# Tuning a minibinder against a UspA domain

The target is a UspA domain-containing protein from flowering plants (Mesangiospermae).

Target sequence: MAEEAASAPAADAGTEAPPPGKMTMVAGVDDSDHSFYALQWALQHFFPPAPQPQQYRLVVVTAKPSAASAVGLAGPGAADVLPYVEADLKKTALRVIDKAKSLCALVSDAVFEAVEGDARNVLCEAVERHHAEMLVVGSHGYGAIKRAVLGSVSDYCAHHAHCTVMIVKKPKQHQH

Starting minibinder: SSVFPISFRIGDEDFEFRLSAGFDFEFRYNKNGDLQVTFFIDEDEDDDELTIRIVIRYGGRVYTFEFTFRN

Co-folded model of the target and the binder:
């Protein structure tokens, strides 16, 4: 048997290593219904239930901003506020991850990451780190004013992520 | 949603993707360094329609395709 095709290390020791040829999808989530709609849409269309094989390993990523960047304060008063802001940001990130885990209960190969940093950089770097073939993110509705405000993360990813990007629009909703 | 095989051609490059109720959502195209593909997915609030806009950046040009599917 020629072993030239098996030059890569075989990591089939029963750990969580993905099988050869399985693609990786990164899904970006935050504490918004837009992001979770996009995640659920991806689950419905790319992750069939057992016994059908799933072609993607799913990496769900949320960005946690630093307390300093979230507060935007400088000077003597900032130190008094930062620990409480950091605790709140961590709590929010944990809530986002817990909800994502709940939605992905039937995904056979899922990883969940909370990464400190700006969402634009966090998502693009996750694509590189995981060698993802696809990045899924949510978007807001498009209008002239809403388009200018909404496009920050999704627009950045569409131009800078080194993979195919899928931007999923949540259907319009009435006021809550 | 139904199975929607979509094919189109840009220059000498062929592109294909499929949407499937059986979760056979896949893409078939030749990735290269000058190719960037973005999908914009827009479902109707009643889930009766799915609109997919595809923006392809290739060879310094931008190509936009839009397809609407009914379930």

All structures and binding effects here are computed rather than measured, and they may be mistaken.

1. With glutamine in place of the binder's Phe25 and aspartate in place of Phe39, the predicted interaction with the target is greatly weakened. In the parent (the best design so far), Phe25 rests against target Trp41, His45, Phe46 and Met166, and Phe39 against Thr164 and Met166. The candidate has no reliable docked position. Burying polar or charged groups on this largely oily surface is probably costly.

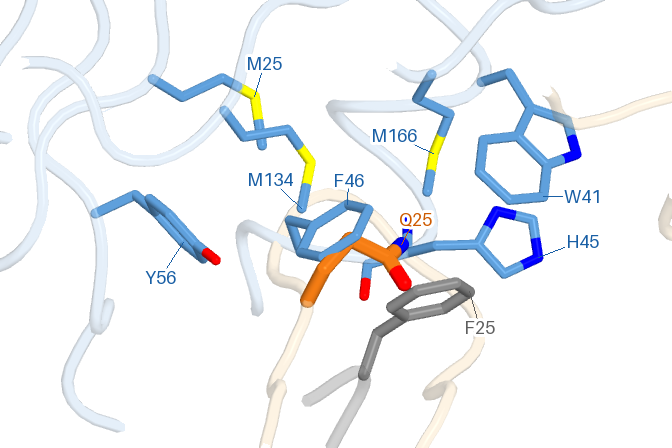
Glutamine in place of Phe25, overlaid on the parent's pose near target Trp41, His45, Phe46 and Met166, with the old side chain gray, the new one orange and target residues blue. Each close-up shows one of several predicted models, with close polar atoms joined by dashes; the text goes by what most predictions agree on, which may be fewer bonds.

2. The binder with glycine in place of Phe23, threonine in place of Asp24 and valine in place of Thr38 is predicted to grip the target more tightly. Val38 keeps threonine's contacts with target Val165 and Ile167 and adds Ala158, a nonpolar patch that plausibly prefers a methyl to a hydroxyl. Gly23 and Thr24 only graze the target. Binder Phe25 gains a backbone hydrogen bond to target His45, though it and binder Glu43 lose contact with Trp41. Credit cannot be divided, and all three mutations carry forward.

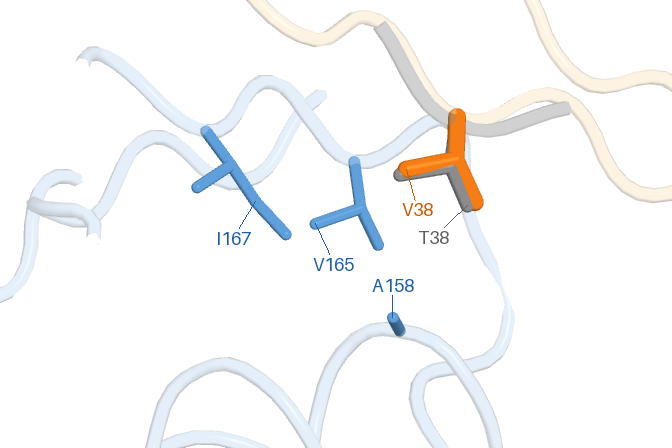
Valine in place of Thr38, beside target Ala158, Val165 and Ile167.

3. Alanine in place of Leu19, methionine in place of Phe40 and isoleucine in place of Glu45: predicted binding deteriorates sharply versus the parent. Leu19 only brushes target His45, but Phe40 lies against Leu150 and Ile167, and Glu45 touches Pro171 and hydrogen bonds to Gln173. No convincing complex emerges. Isoleucine's side chain cannot make a hydrogen bond, which may be part of the cost.

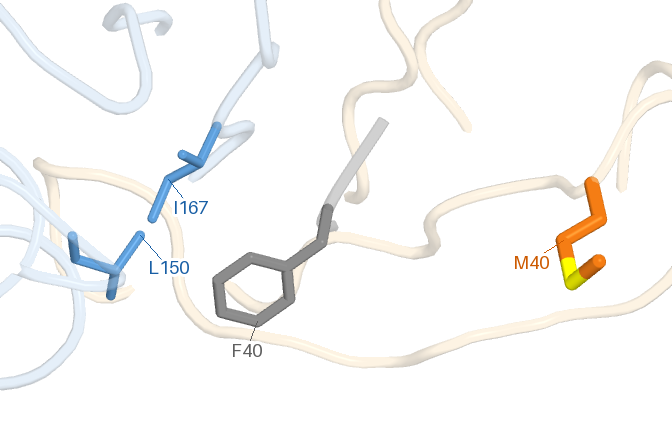
Methionine in place of Phe40, overlaid on the parent's pose near target Leu150 and Ile167.

4. Leucine in place of Val37 with isoleucine in place of Glu45, compared with the parent, produces far looser modelled binding. Val37 sits on the binder strand that pairs with the target, touching target Thr164 and sharing a backbone hydrogen bond with Val165. The candidate's placement is uncertain. Leucine favors strands less than valine does and might disturb the pairing, but losing Glu45 could also be responsible.

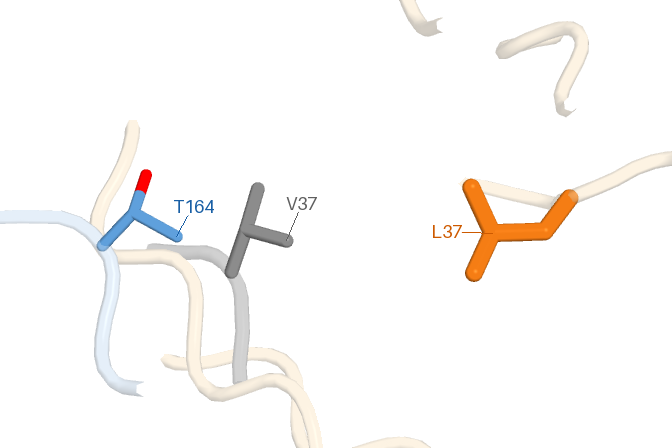
Leucine in place of Val37, overlaid on the parent's pose near target Thr164.

5. Applied to this binder, isoleucine in place of Val38 with alanine in place of Glu45 is predicted to be highly detrimental to binding. No dependable bound arrangement remains. Isoleucine may crowd the space Val38 fills among target Ala158, Val165 and Ile167, while alanine offers little to Pro171 and Gln173. Glu45 has now changed in three poor candidates, though never alone.

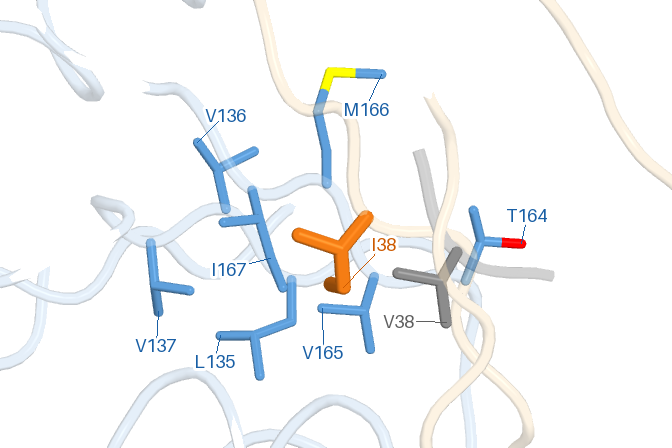
Isoleucine in place of Val38, overlaid on the parent's pose near target residues including Val165 and Ile167.

6. In the candidate with valine in place of Phe25, leucine in place of Val37 and tryptophan in place of Phe40, the computed interaction is much weaker. It cannot be placed on the target with confidence. Valine may be too short to reach target Phe46 as Phe25 does, and the other two mutations add bulk to the pairing strand, beside target Thr164 and Ile167.

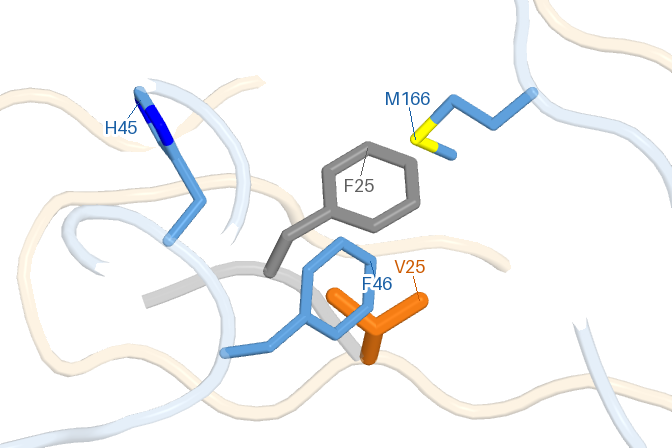
Valine in place of Phe25, overlaid on the parent's pose near target His45, Phe46 and Met166.

7. The form with tyrosine in place of Gly23, glycine in place of Tyr29 and glutamate in place of Phe40 is expected to grip less tightly. Tyr23 gains packing against target Pro48 and Pro49, but Gly29 gives up the hydrogen bond to Thr164, and Glu40 scarcely reaches Leu150 and Ile167. Binder Val38 also loses target Val165. The lost bond and a charge beside oily residues may outweigh the gains, which include new hydrogen bonds elsewhere.

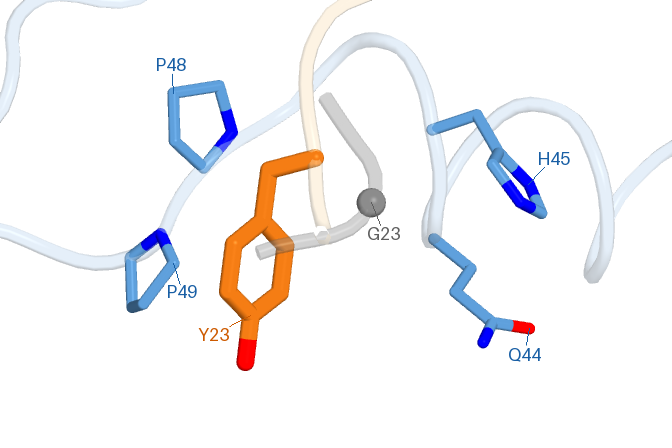
Tyrosine in place of Gly23, beside target Gln44, His45, Pro48 and Pro49.

8. Tyrosine in place of both Arg28 and Phe39, and threonine in place of Asp42: predicted binding falls far below the parent's. Arg28 has no lasting target contact, but Phe39 covers target Thr164 and Met166, and Asp42 forms a salt bridge with Lys169. The candidate finds no clear seat, perhaps because it buries a hydroxyl, removes that charge pair, or both.

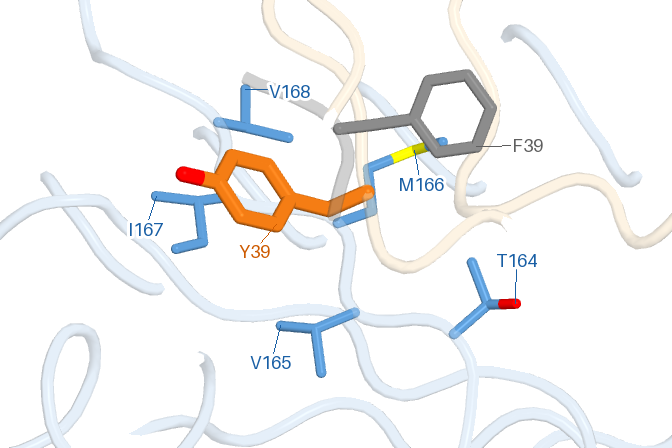
Tyrosine in place of Phe39, overlaid on the parent's pose along target Thr164 to Val168.

9. Leucine in place of both Phe25 and Phe39, with arginine in place of Lys31, produces tighter predicted binding than the parent. Leu25 nestles against target Trp41 and Phe46 and keeps the backbone bond to His45, while Leu39 preserves phenylalanine's packing and strand pairing. Where lysine simply leans on target Glu133, Arg31 adds hydrogen bonds to the backbone of Ala132 and Glu133. Either these bonds or a better hydrophobic fit could explain the gain. This candidate becomes the parent.

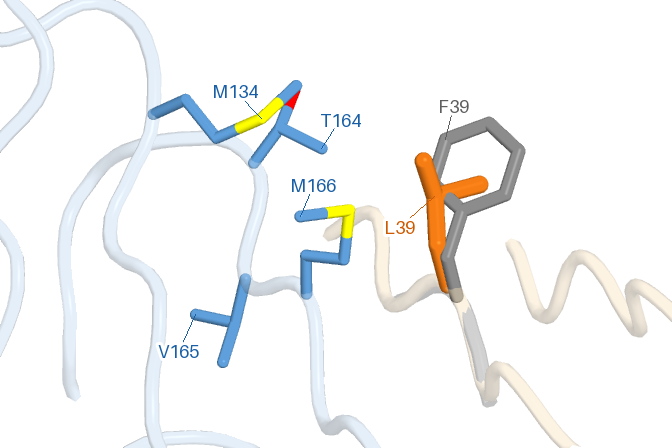
Leucine in place of Phe39, beside target Met134, Thr164, Val165 and Met166.

10. Serine in place of Phe27, lysine in place of Arg31 and isoleucine in place of Leu39 are together predicted to be detrimental to binding. Ile39 keeps leucine's contacts, and position 27 has no steady ones before or after, but Lys31 loses arginine's hold on target Ala132 and Glu133. The binder shifts: its Leu19 meets target Trp41, while Leu25 loses Trp41 and the bond to His45. This fits a useful role for arginine without isolating it.

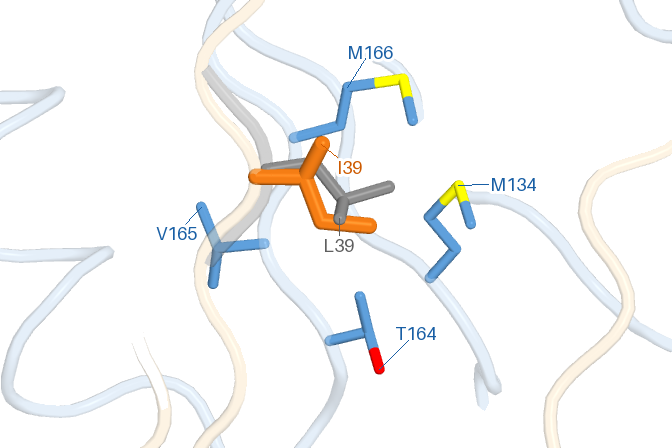
Isoleucine in place of Leu39, beside target Met134, Thr164, Val165 and Met166.

11. With asparagine in place of Asp42 and alanine in place of Leu50, the modelled interaction is severely weakened. Asparagine resembles aspartate in shape but lacks the charge for a salt bridge to target Lys169, and alanine removes most of a side chain that rests on target Trp41. Either loss might explain why no trustworthy complex forms.

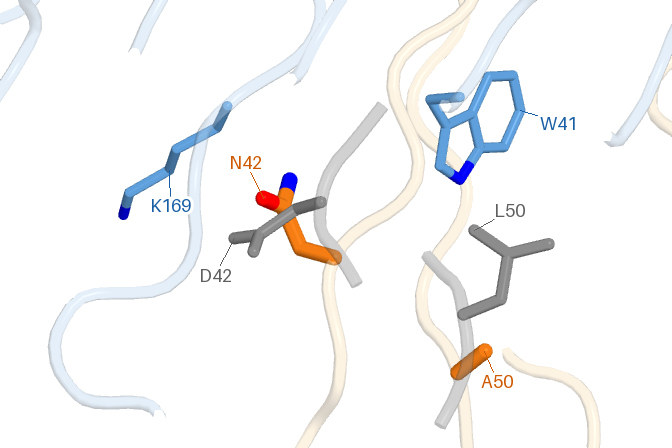
Alanine in place of Leu50 and asparagine in place of Asp42, overlaid on the parent's pose near target Trp41 and Lys169.

12. The binder with glycine in place of Tyr29, threonine in place of Val38 and glutamate in place of Phe40 is predicted to grip far less tightly. Its docking is unresolved. Tyrosine's hydrogen bond to target Thr164 is removed, and two polar side chains would face the nonpolar patch of Leu150, Ala158, Val165 and Ile167, probably shedding water for little return.

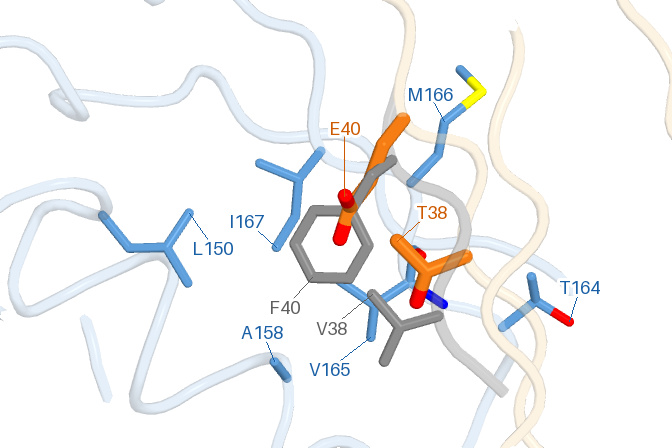
Threonine in place of Val38 and glutamate in place of Phe40, overlaid on the parent's pose near target Leu150, Ala158, Val165 and Ile167.

13. Isoleucine in place of Phe40 and alanine in place of Leu50: computed binding deteriorates steeply versus the parent. No well-defined complex results. Isoleucine remains oily enough for target Leu150 and Ile167, though its branching near the backbone may fit poorly. Alanine at position 50 recurs from candidate 11, suggesting that leucine's contact with target Trp41, or its support of the binder's fold, matters.

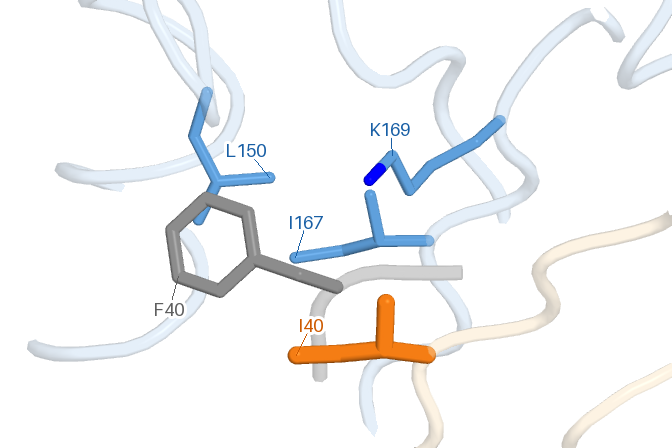
Isoleucine in place of Phe40, beside target Leu150, Ile167 and Lys169.

14. Tyrosine in place of both Arg31 and Glu43, with leucine in place of Phe40, produces much looser predicted binding than the parent. Arg31 hydrogen bonds to the backbone of target Ala132 and Glu133, Glu43 bonds to Trp41, and Phe40 covers Leu150 and Ile167. The candidate lacks a credible binding mode. Rigid tyrosine rings may be unable to reproduce those polar contacts.

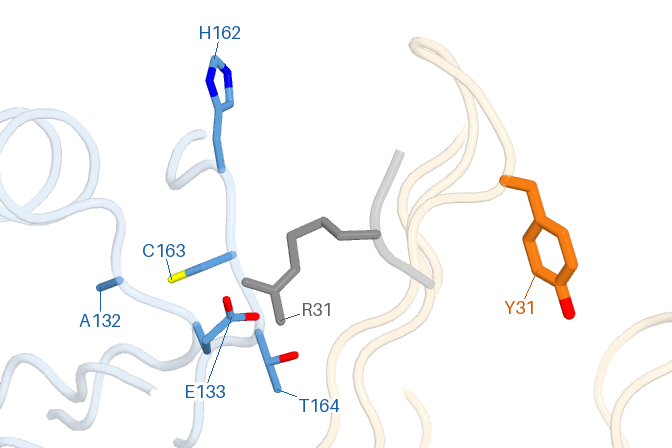
Tyrosine in place of Arg31, overlaid on the parent's pose near target Ala132, Glu133 and His162.

15. Applied to the parent, arginine in place of Gly33 with leucine in place of Phe40 is predicted to benefit binding. Leu40 keeps target Ile167 and lets go of Leu150. Position 33 has no stable target contact either way, but nearby binder Arg31 gains a hydrogen bond to the backbone of target His162, possibly because its loop settles differently. Both mutations are kept. Since leucine is tolerated here, the tyrosines become the likelier cause of candidate 14's decline.

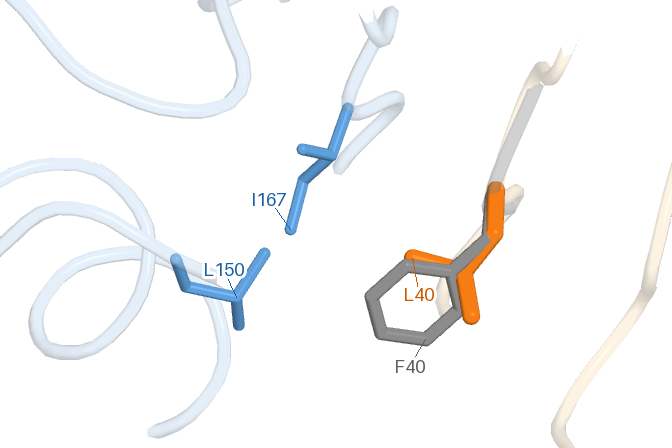
Leucine in place of Phe40, beside target Leu150 and Ile167.

16. In the candidate with leucine in place of Phe17 and glutamate in place of Asp46, the predicted interaction is strengthened. Position 17 lies in a binder strand and position 46 in a loop, and neither touches the target consistently before or after. The contacts do not explain this gain. Both mutations carry forward.

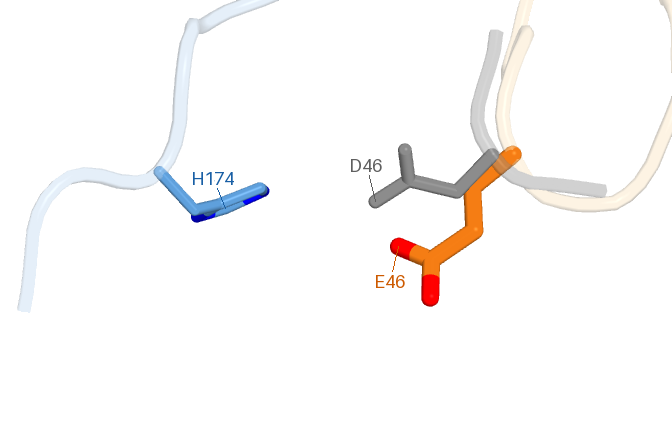
Glutamate in place of Asp46, shown with target His174.

17. The form with aspartate in place of Gly22 and proline in place of Asn30 is expected to grip the target far less tightly. Both original residues lie in binder loops without steady target contacts, yet the candidate has no reliable placement. Backbone geometry is a possible cause: glycine permits turns that other residues resist, and proline could constrain the loop between binder Tyr29 and Arg31.

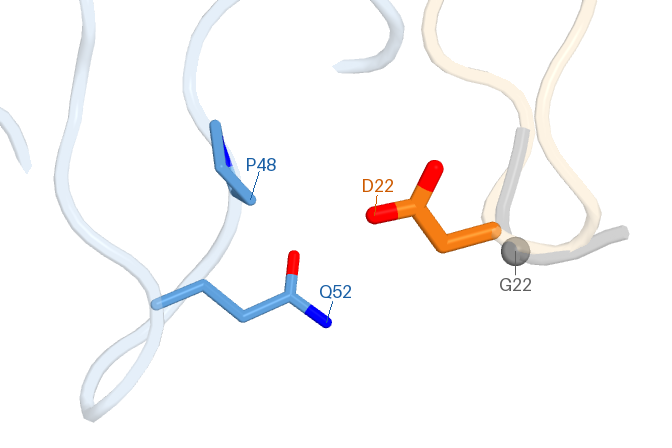
Aspartate in place of Gly22, overlaid on the parent's pose near target Pro48 and Gln52.

The best design is candidate 16, which also inherits the mutations of candidates 2, 9 and 15. Its predicted binding is far better than the starting design's, and its interface is modelled with confidence.

Final sequence: SSVFPISFRIGDEDFELRLSAGGTLEFRYNRNRDLQVVLLIDEDEEDDELTIRIVIRYGGRVYTFEFTFRN

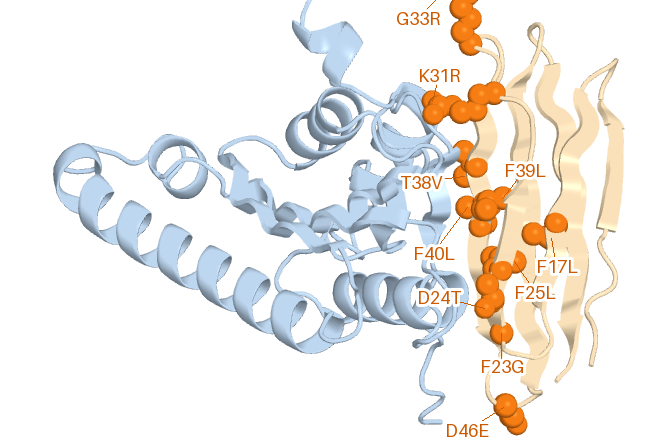
The final complex, with the target pale blue, the binder pale orange and side chains that differ from the start as orange spheres.

For this target, the predictions favor a binder strand that pairs through the backbone of positions 37, 39 and 41 with target Val165, Ile167 and Lys169, and carries medium-sized hydrophobic side chains. On one face, binder Val37, Leu39 and Ile41 cover target Thr164, Met166, Val168 and Trp41. On the other, Val38 and Leu40 meet target Ala158 and Ile167. Leucines at binder positions 25 and 50 extend the packing around target Trp41, with Leu25 also reaching Phe46 and bonding to the backbone of His45.

Around this core, the predictions favor specific polar partners: binder Tyr29 for target Thr164, Arg31 for the backbone of Ala132 and His162, Asp42 for Lys169, and Glu43 for Tyr37 and Trp41. Glu45, beside target Pro171, also looks worth keeping. They disfavor polar or charged side chains at binder positions 25, 38, 39 and 40, alanine at 50, loss of the charge at 42, and possibly stiffer loops at 22 and 30. Every candidate combines mutations, so each of these single-position preferences remains an inference.